Interviewer: The target is the RibT protein from Lactobacillaceae: MLIKYSNDNRKVAMGFLSYISDLKELSNLEREIDLFENDDTRQLYLWKSEFADYAGVVAISIESNCIYIEYFSLNPSFRSQSNEFLIYDELKAIYPDKIILGNRKLVNSIRDWEKQKLLIDNEEVETD

The starting minibinder is: GEDEEDDRAEREIRGRRIAAILSMLKKEFRRYRRGDGNSYQRYREKQRFLFLLSLIIDYISDAQ

Predicted structure:
């Protein structure tokens, strides 16, 4: 479940973002999280699994026709295609009129997720 | 028939993705040309621009 970041969760969000190699330097990490706090075209989400506390973080840029996933970091025990697809489904529910784009690490999983969504839609029309 | 409708839906989704990537490329190019921000921010802008460029090229190649 995606939960909008608030400053009360700053240390939790920094913990997950620090898994990302570009953000291991503290000054870079603090600047990035400040950008997400202060820019309404950016949104940071914390992710909760059903039975766990916070298990990840998702940072996006919001455009008129798409969202772009800048950062995506899950606790190692929750790194799976099924959890990635759950997050993409939740993002699509929040931004139903926007295409989901992602960074280089996510491009293949987003393509696989979109193919699966298209197949489900076609299943309702006809099956041979 | 239904094959024709499925092909149309796929082309529409593909077209929307290409348009979104092109819109982001234009925005990132403008940000890079301004030259604002610290050295880390400028590095990130360049890497995102190069990635989006490679992504649109891959999409065009797959259409053939």
């Amino acid at each position: 479940m995606l939960i909008k970041y608030s400053n009360d969760n700053r240390k939790v969000a920094m913990g997950f973002l620090s898994y990302i190699s570009d953000l291991k330097e503290l000054s870079n990490l603090e600047r990035e999280i400040d950008l997400f706090e202060n820019d309404d075209t950016r949104q940071l989400y914390l992710w909760k699994s059903e039975f766990a506390d916070y298990a990840g973080v998702v940072a996006i840029s919001i455009e008129s026709n798409c969202i772009y996933i800048e950062y995506f970091s899950l606790n190692p025990s929750f790194r799976s295609q099924s959890n990635e697809f759950l997050i993409y489904d939740e993002l699509k529910a929040i931004y139903p009129d926007k295409i989901i784009l992602g960074n280089r690490k996510l491009v293949n999983s987003i393509r696989d997720w979109e193919k699966q969504k298209l197949l489900i839609d076609n299943e309702e029309v006809e099956t041979d | 028939g239904e094959d024709e409708e499925d092909d149309r839906a796929e082309r529409e989704i593909r077209g929307r993705r290409i348009a979104a990537i092109l819109s982001m490329l234009k925005k990132e190019f403008r940000r890079y040309r301004r030259g604002d921000g610290n050295s880390y921010q400028r590095y990130r802008e360049k890497q995102r621009f190069l990635f989006l460029l490679s992504l649109i090229i891959d999409y065009i190649s797959d259409a053939q």

Designer: All structures and binding effects here come from computation, not measurement.

Interviewer: The first design makes the swaps I13→V and A20→E in helix 1 and F51→Y in helix 2. The old residues touch the target's L118, C66, and N103 and R104, respectively. Is binding lost?

Designer: Yes, predicted binding declines, and no reliable pose emerges. Glutamate may be too large and charged beside the target's C66, though any of the swaps could be responsible. The start remains the running best.

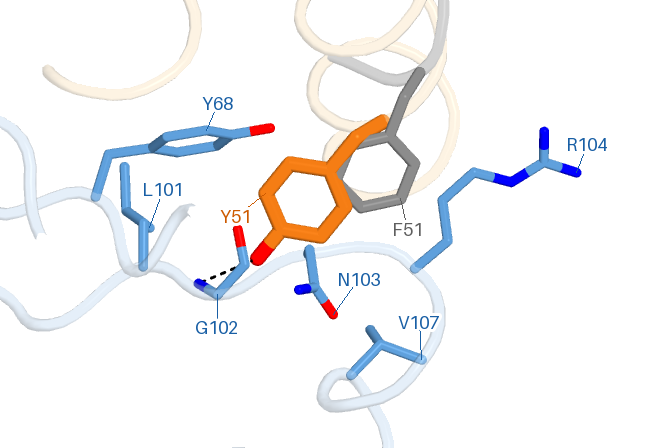
F51→Y near the target's N103 and R104, with the old side chain gray, the new one orange and target residues blue. Each close-up shows one of several predicted models, with close polar atoms joined by dashes; only those that persist from model to model count as bonds in the text.

Interviewer: Next come E2→T, Y40→F and R48→P. E2 sits near the target's like-charged E126. In helix 2, Y40 hydrogen-bonds to the target's D22 backbone and touches N28 and E32, while R48 pairs with E70. Is this bad news?

Designer: Yes, very bad news for predicted binding, and the placement is uncertain. Phenylalanine lacks the hydrogen-bonding hydroxyl, and proline may disrupt the helix.

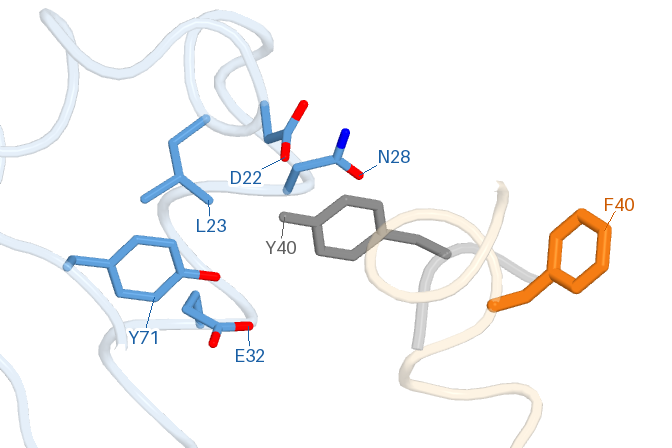
Y40→F beside the target's D22, N28 and E32.

Interviewer: Take Y40→R with L55→G, where L55 grazes the target's V107 from helix 2. Is binding increased, decreased or unchanged?

Designer: Decreased, by prediction, with no dependable pose. Arginine could suit the nearby acids but gives up the aromatic ring, and glycine tends to loosen helices.

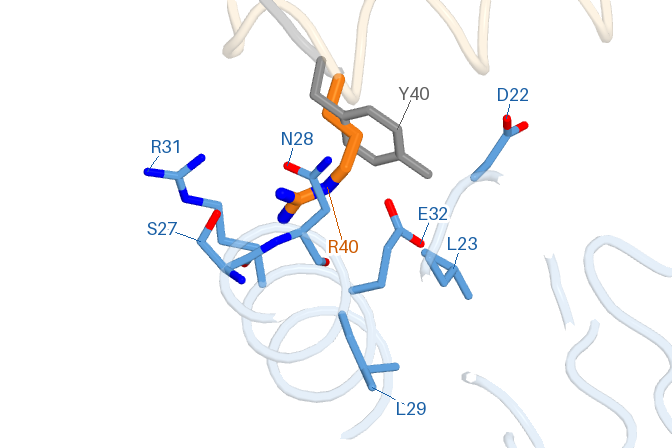
Y40→R, laid onto the earlier design's pose, near the target's D22, N28 and E32.

Interviewer: Now E2→K, M24→E and R48→N. In helix 1, M24 lies against the target's C66 and Y68. Does the binder attach better?

Designer: No, it is predicted to attach far less well, and its position is unresolved. Putting a charge on a partly hydrophobic surface near the target's acidic E63 is a plausible cost.

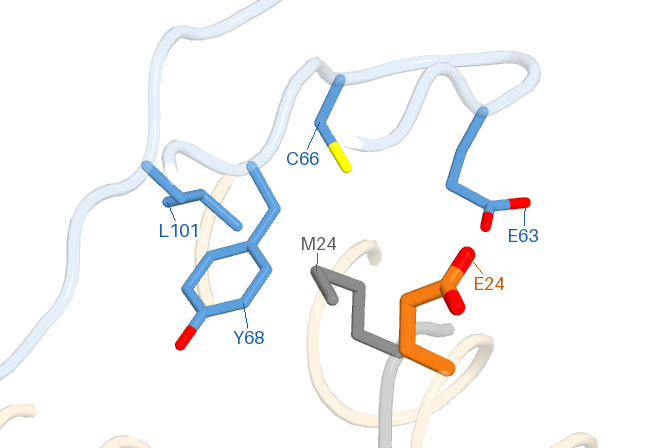
M24→E among the target's E63, C66 and Y68.

Interviewer: Suppose the running best acquires D6→Q, I21→L and K27→Y, all in helix 1. D6 brushes the target's N122, I21 touches L101, and K27 forms a salt bridge with E63. Which way would binding move?

Designer: Downward, the prediction says. Tyrosine's ring may fit poorly beside the target's E63, but without a trustworthy pose that is a guess.

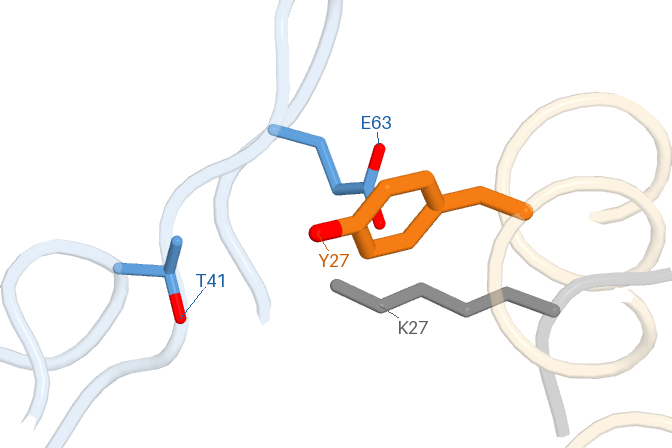
K27→Y near the target's T41 and E63.

Interviewer: What about A20→D, S23→E and L52→N? S23 in helix 1 just reaches the target's N65, and L52 in helix 2 just reaches Y68. Upgrade or downgrade?

Designer: A large predicted downgrade, with no settled pose. The new acids would face the target around C66, where shedding their water may be expensive.

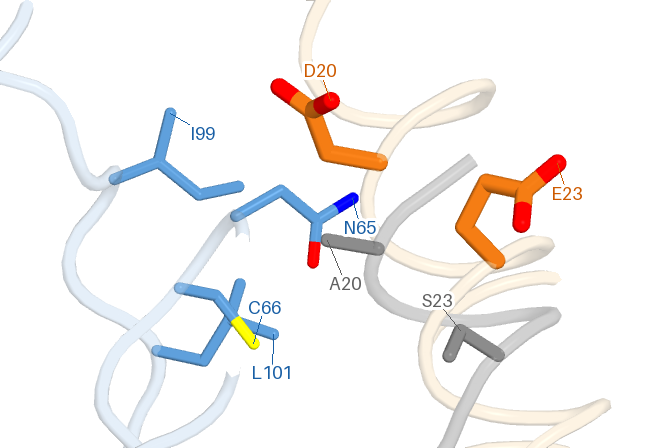
A20→D and S23→E facing the target's N65, C66 and I99.

Interviewer: Then R17→E, K27→H and F51→L. R17, in helix 1, touches the target's I99 and pairs with E114, though it also lies near the positive R111. Is binding lost?

Designer: Yes, computed binding declines, and the pose is doubtful. Reversing the charge probably turns attraction to the target's E114 into repulsion, although the other swaps may contribute.

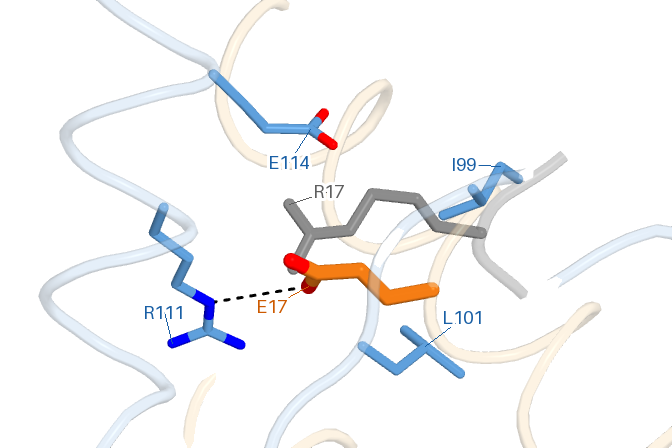
R17→E near the target's I99, R111 and E114.

Interviewer: Is it bad news to combine M24→Y and R48→Q, replacing residues that both touch the target's Y68?

Designer: Yes, the prediction is bad news, again without a credible pose. Tyrosine may crowd the space that flexible methionine fills. The start is still the running best.

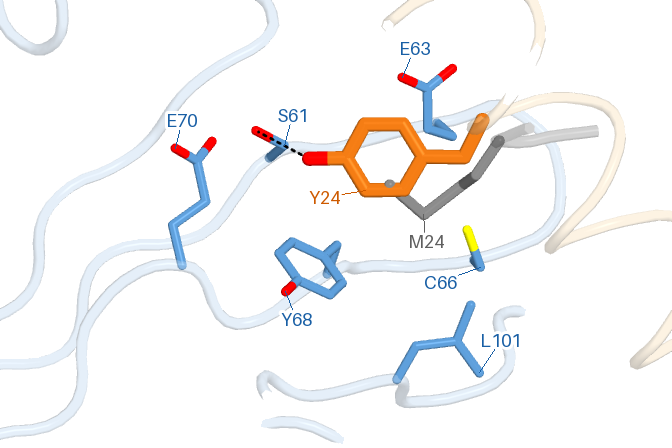
M24→Y beside the target's C66 and Y68.

Interviewer: Consider K27→L and Y40→W, changing the lysine paired with the target's E63 and the tyrosine at D22, N28 and E32. Increased, decreased or unchanged?

Designer: Greatly increased, as modelled, so this becomes the running best. L27 rests against the target's T41 and E63, while W40 keeps tyrosine's neighbours and adds L23. The broader ring probably covers that patch better, and the salt bridge at 27 appears dispensable, but the swaps share the credit.

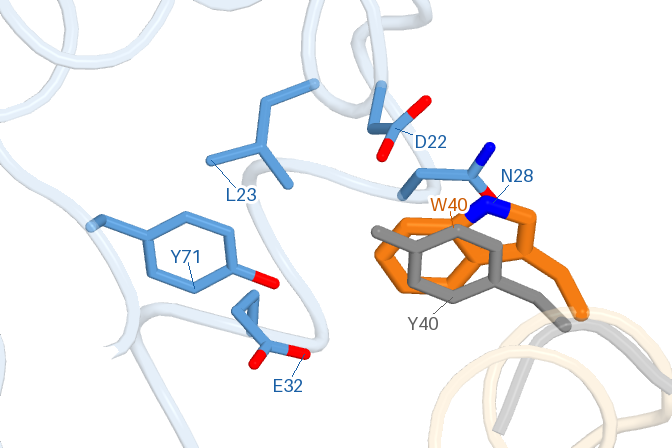
Y40→W among the target's D22, L23, N28 and E32.

Interviewer: On that background come I21→F, E28→D and R44→Q. I21 touches the target's L101, and E28 in helix 1 skims S61. R44 in helix 2 now pairs with E32 and hydrogen-bonds to Y71. Does it attach better?

Designer: No, less well in the prediction. F21 still meets the target's L101, D28 has no lasting contact, and Q44 only brushes D22. Losing a positive charge among these acids is a likely cause.

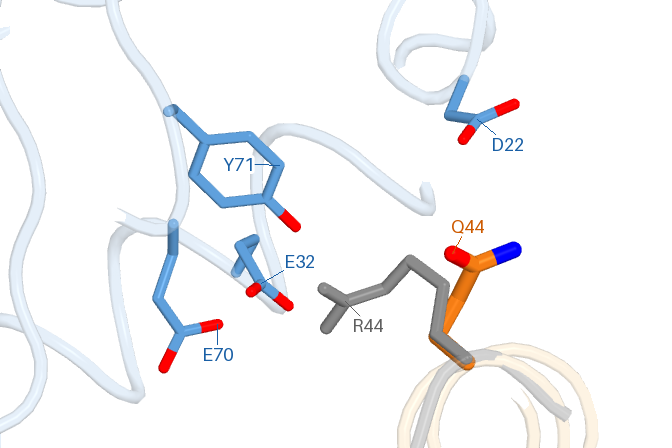
R44→Q near the target's D22, E32 and Y71.

Interviewer: Imagine R17→H, Q41→N and L52→Y instead. R17 pairs with the target's E114, Q41 in helix 2 touches the target's R31, and L52 touches Y68. Which way would binding move?

Designer: Sharply downward, by prediction. H17 meets the target's I99 and L101 but holds E114 by a hydrogen bond instead of a salt bridge. N41 only grazes L35, and Y52 stays against Y68. The lost charge and shorter reach may both matter, and W40 also leaves the target's L23.

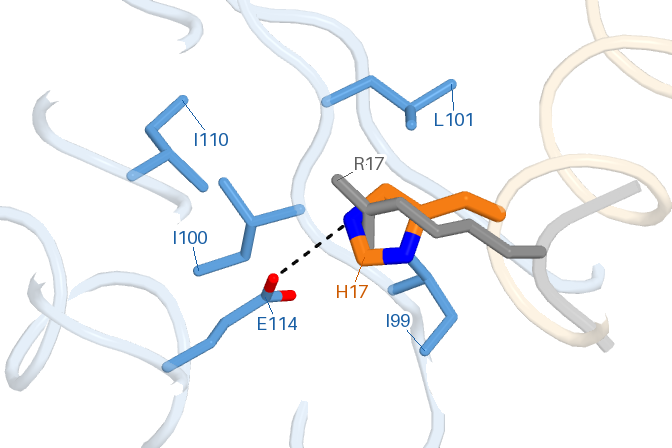
R17→H beside the target's I99, L101 and E114.

Interviewer: Next are I13→L, S23→T and R44→K. I13 currently lacks a stable contact, S23 hydrogen-bonds to the target's N65, and R44 holds E32 and Y71. Upgrade or downgrade?

Designer: A predicted upgrade, and the new running best. L13 reaches the target's E114 and L118, and K44 pairs with D22. T23 keeps the hydrogen bond while nestling against E63, N65 and C66. These modest changes probably improve the fit while retaining useful polar groups.

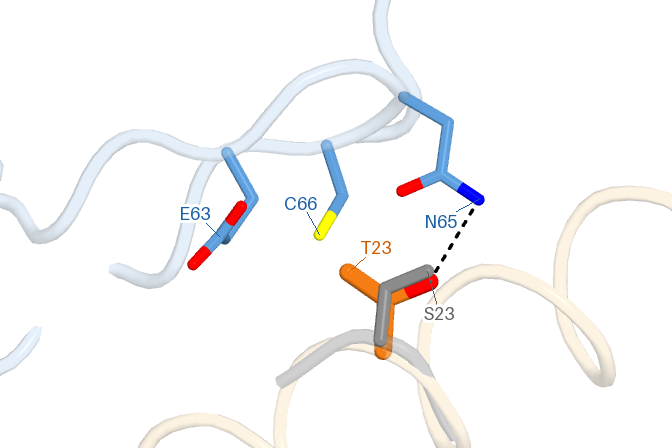
S23→T beside the target's E63, N65 and C66.

Interviewer: Now A20→I, R48→I and F51→E. A20 sits against the target's C66, I99 and L101, R48 pairs with E70, and F51 covers N103, R104 and V107. Is binding lost?

Designer: Yes, predicted binding falls steeply, and the binder shifts. I20 trades the target's L101 for N65, I48 touches Y68 and E70 without a salt bridge, and E51 keeps only a hydrogen bond to R104's backbone. Bulk at 20 may displace the helix, compounding the loss of the ring at 51.

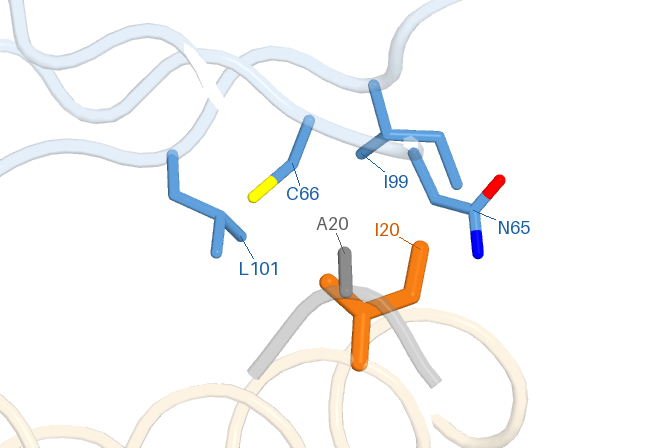
A20→I facing the target's N65, C66, I99 and L101.

Interviewer: Take R17→K, M24→L and Q41→L. R17 pairs with the target's E114, M24 spans S61, C66, Y68 and L101, and Q41 lightly meets R31, E32 and L35. Bad news?

Designer: Yes, for predicted binding. K17 keeps the salt bridge and L41 leans on the target's R31 and L35, but L24 retains only C66 and Y68. Binder residues L13, A20 and T23 also lose contacts, suggesting that helix 1 sits less snugly. No single cause stands out.

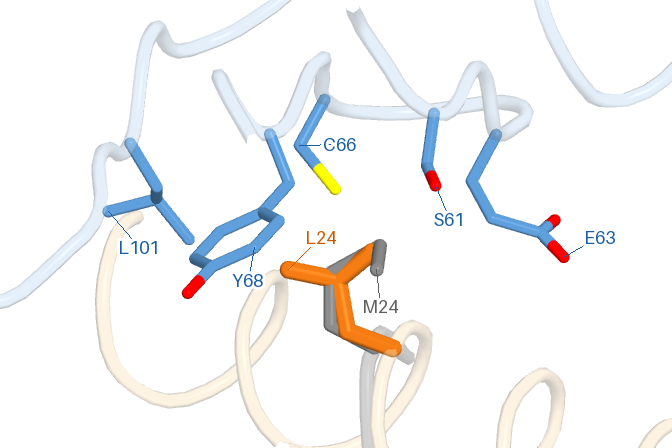
M24→L near the target's S61, C66, Y68 and L101.

Interviewer: R17→K returns with E28→F and E45→Y. E28 lies near the target's like-charged E70, and E45 in helix 2 has no regular partner. Increased, decreased or unchanged?

Designer: Increased, in the prediction, making this the running best. K17 touches the target's I99 and pairs with E114, F28 lies against Y68, and Y45 hydrogen-bonds to R42. Replacing repulsion with an aromatic contact plausibly helps. Since K17 also appears in a weaker design, its own contribution is unclear.

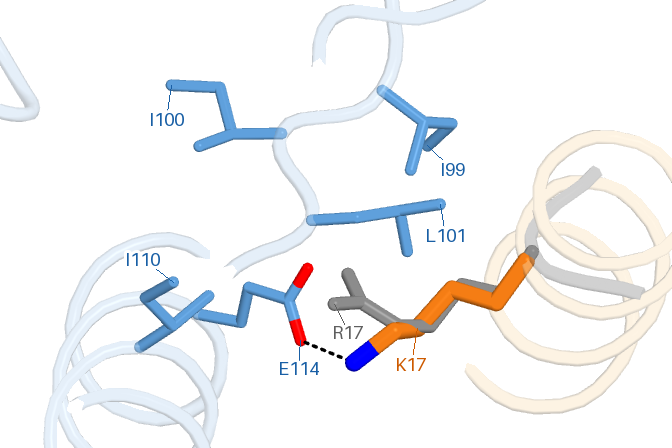
R17→K beside the target's I99 and E114.

Interviewer: Then A20→G, R48→N and L52→Y. A20 touches the target's C66, I99 and L101, R48 holds E70 and Y71, and L52 meets Y68. Does it attach better?

Designer: No, about as before by prediction, so the running best stands. G20 and N48 make only faint contacts. Y52 adds the target's L101 and a hydrogen bond to G102's backbone, while the binder's K44 picks up E70. Those gains may offset the losses, so R48 is not indispensable here.

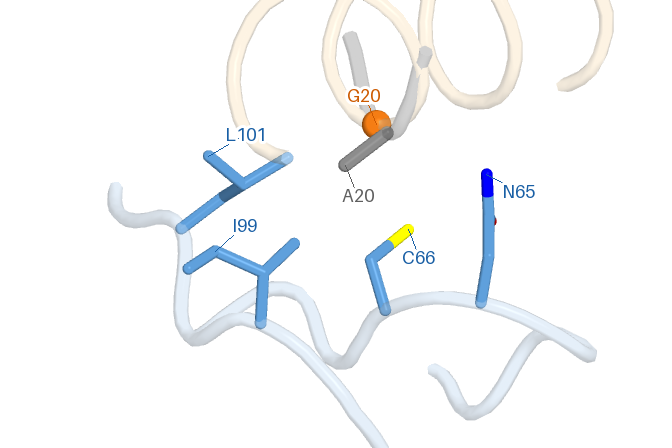
A20→G facing the target's C66, I99 and L101.

Interviewer: Suppose A19→S, K44→Y and F51→P. A19 in helix 1 skims the target's N65, K44 holds D22 and Y71, and F51 lies on N103 and R104. Which way would binding move?

Designer: Far downward, as computed. S19 behaves much like alanine, but neither Y44 nor P51 keeps a stable contact. Helix 2 probably suffers from losing both anchors, and proline may distort it too.

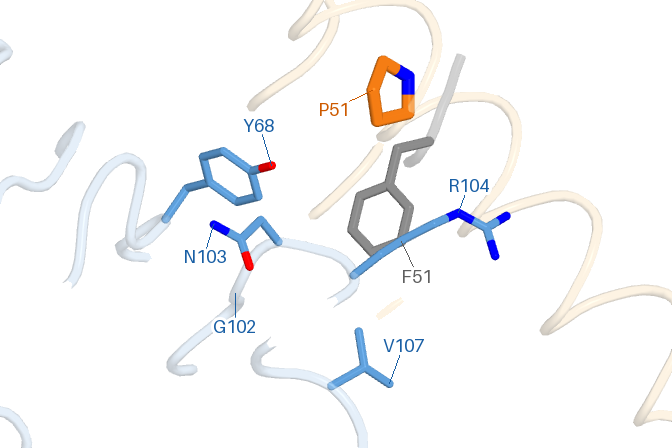
F51→P near the target's N103, R104 and V107.

Interviewer: Take L22→R, M24→L and I57→R. L22 in helix 1 and I57 in helix 2 have no persistent target contact, while M24 touches the target's E63, C66, I67 and Y68. Upgrade or downgrade?

Designer: Neither; a predicted sideways move, and it is not carried forward. Neither arginine engages the target. L24 meets its C66, Y68 and L101, so leucine seems tolerable in this setting.

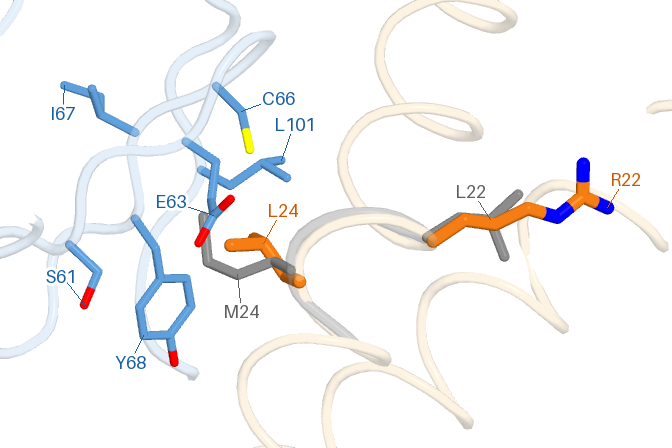
M24→L and L22→R, with the target's C66, Y68 and L101.

Interviewer: Which design is best overall?

Designer: The one carrying I13→L, R17→K, S23→T, K27→L, E28→F, Y40→W, R44→K and E45→Y. It is predicted to bind far better than the start, with a confidently modelled interface: GEDEEDDRAERELRGRKIAAILTMLKLFFRRYRRGDGNSWQRYKYKQRFLFLLSLIIDYISDAQ

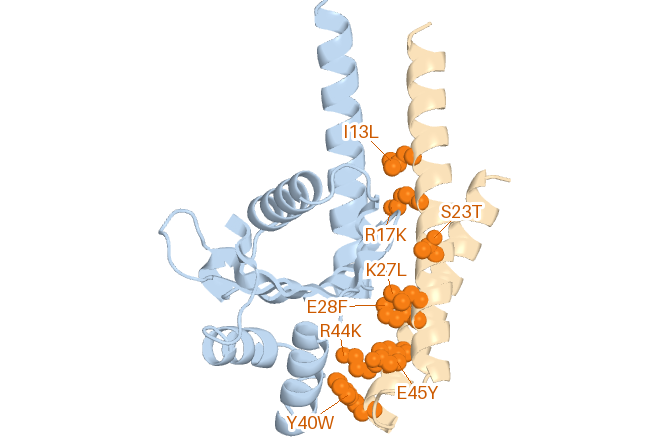
The final complex, with the target pale blue, the binder pale orange and side chains that differ from the start as orange spheres.

Interviewer: What does this target want from a binder?

Designer: The predictions favor a largely hydrophobic face on helix 1, laid across the target's strands at C66, Y68, I99 and L101. That means a small residue at binder position 20, isoleucine at 21, methionine or perhaps leucine at 24, and phenylalanine at 28. Around them, leucine suits 13 and 27, threonine at 23 hydrogen-bonds to the target's N65, and a positive charge at 17 meets its E114.

On helix 2, they favor tryptophan at 40 by the target's D22 and L23, a positive residue at 44 for the nearby acids, tyrosine at 45 for R42, and phenylalanine at 51 against N103 and R104. Arginine at 48 pairs with the target's E70 but appears replaceable when other contacts compensate.

They disfavor acids at 17, 20 and 24, bulk at 20, losing the charge at 44 or the phenylalanine at 51, and proline within helix 2. Because the swaps always come in groups, each preference is an inference.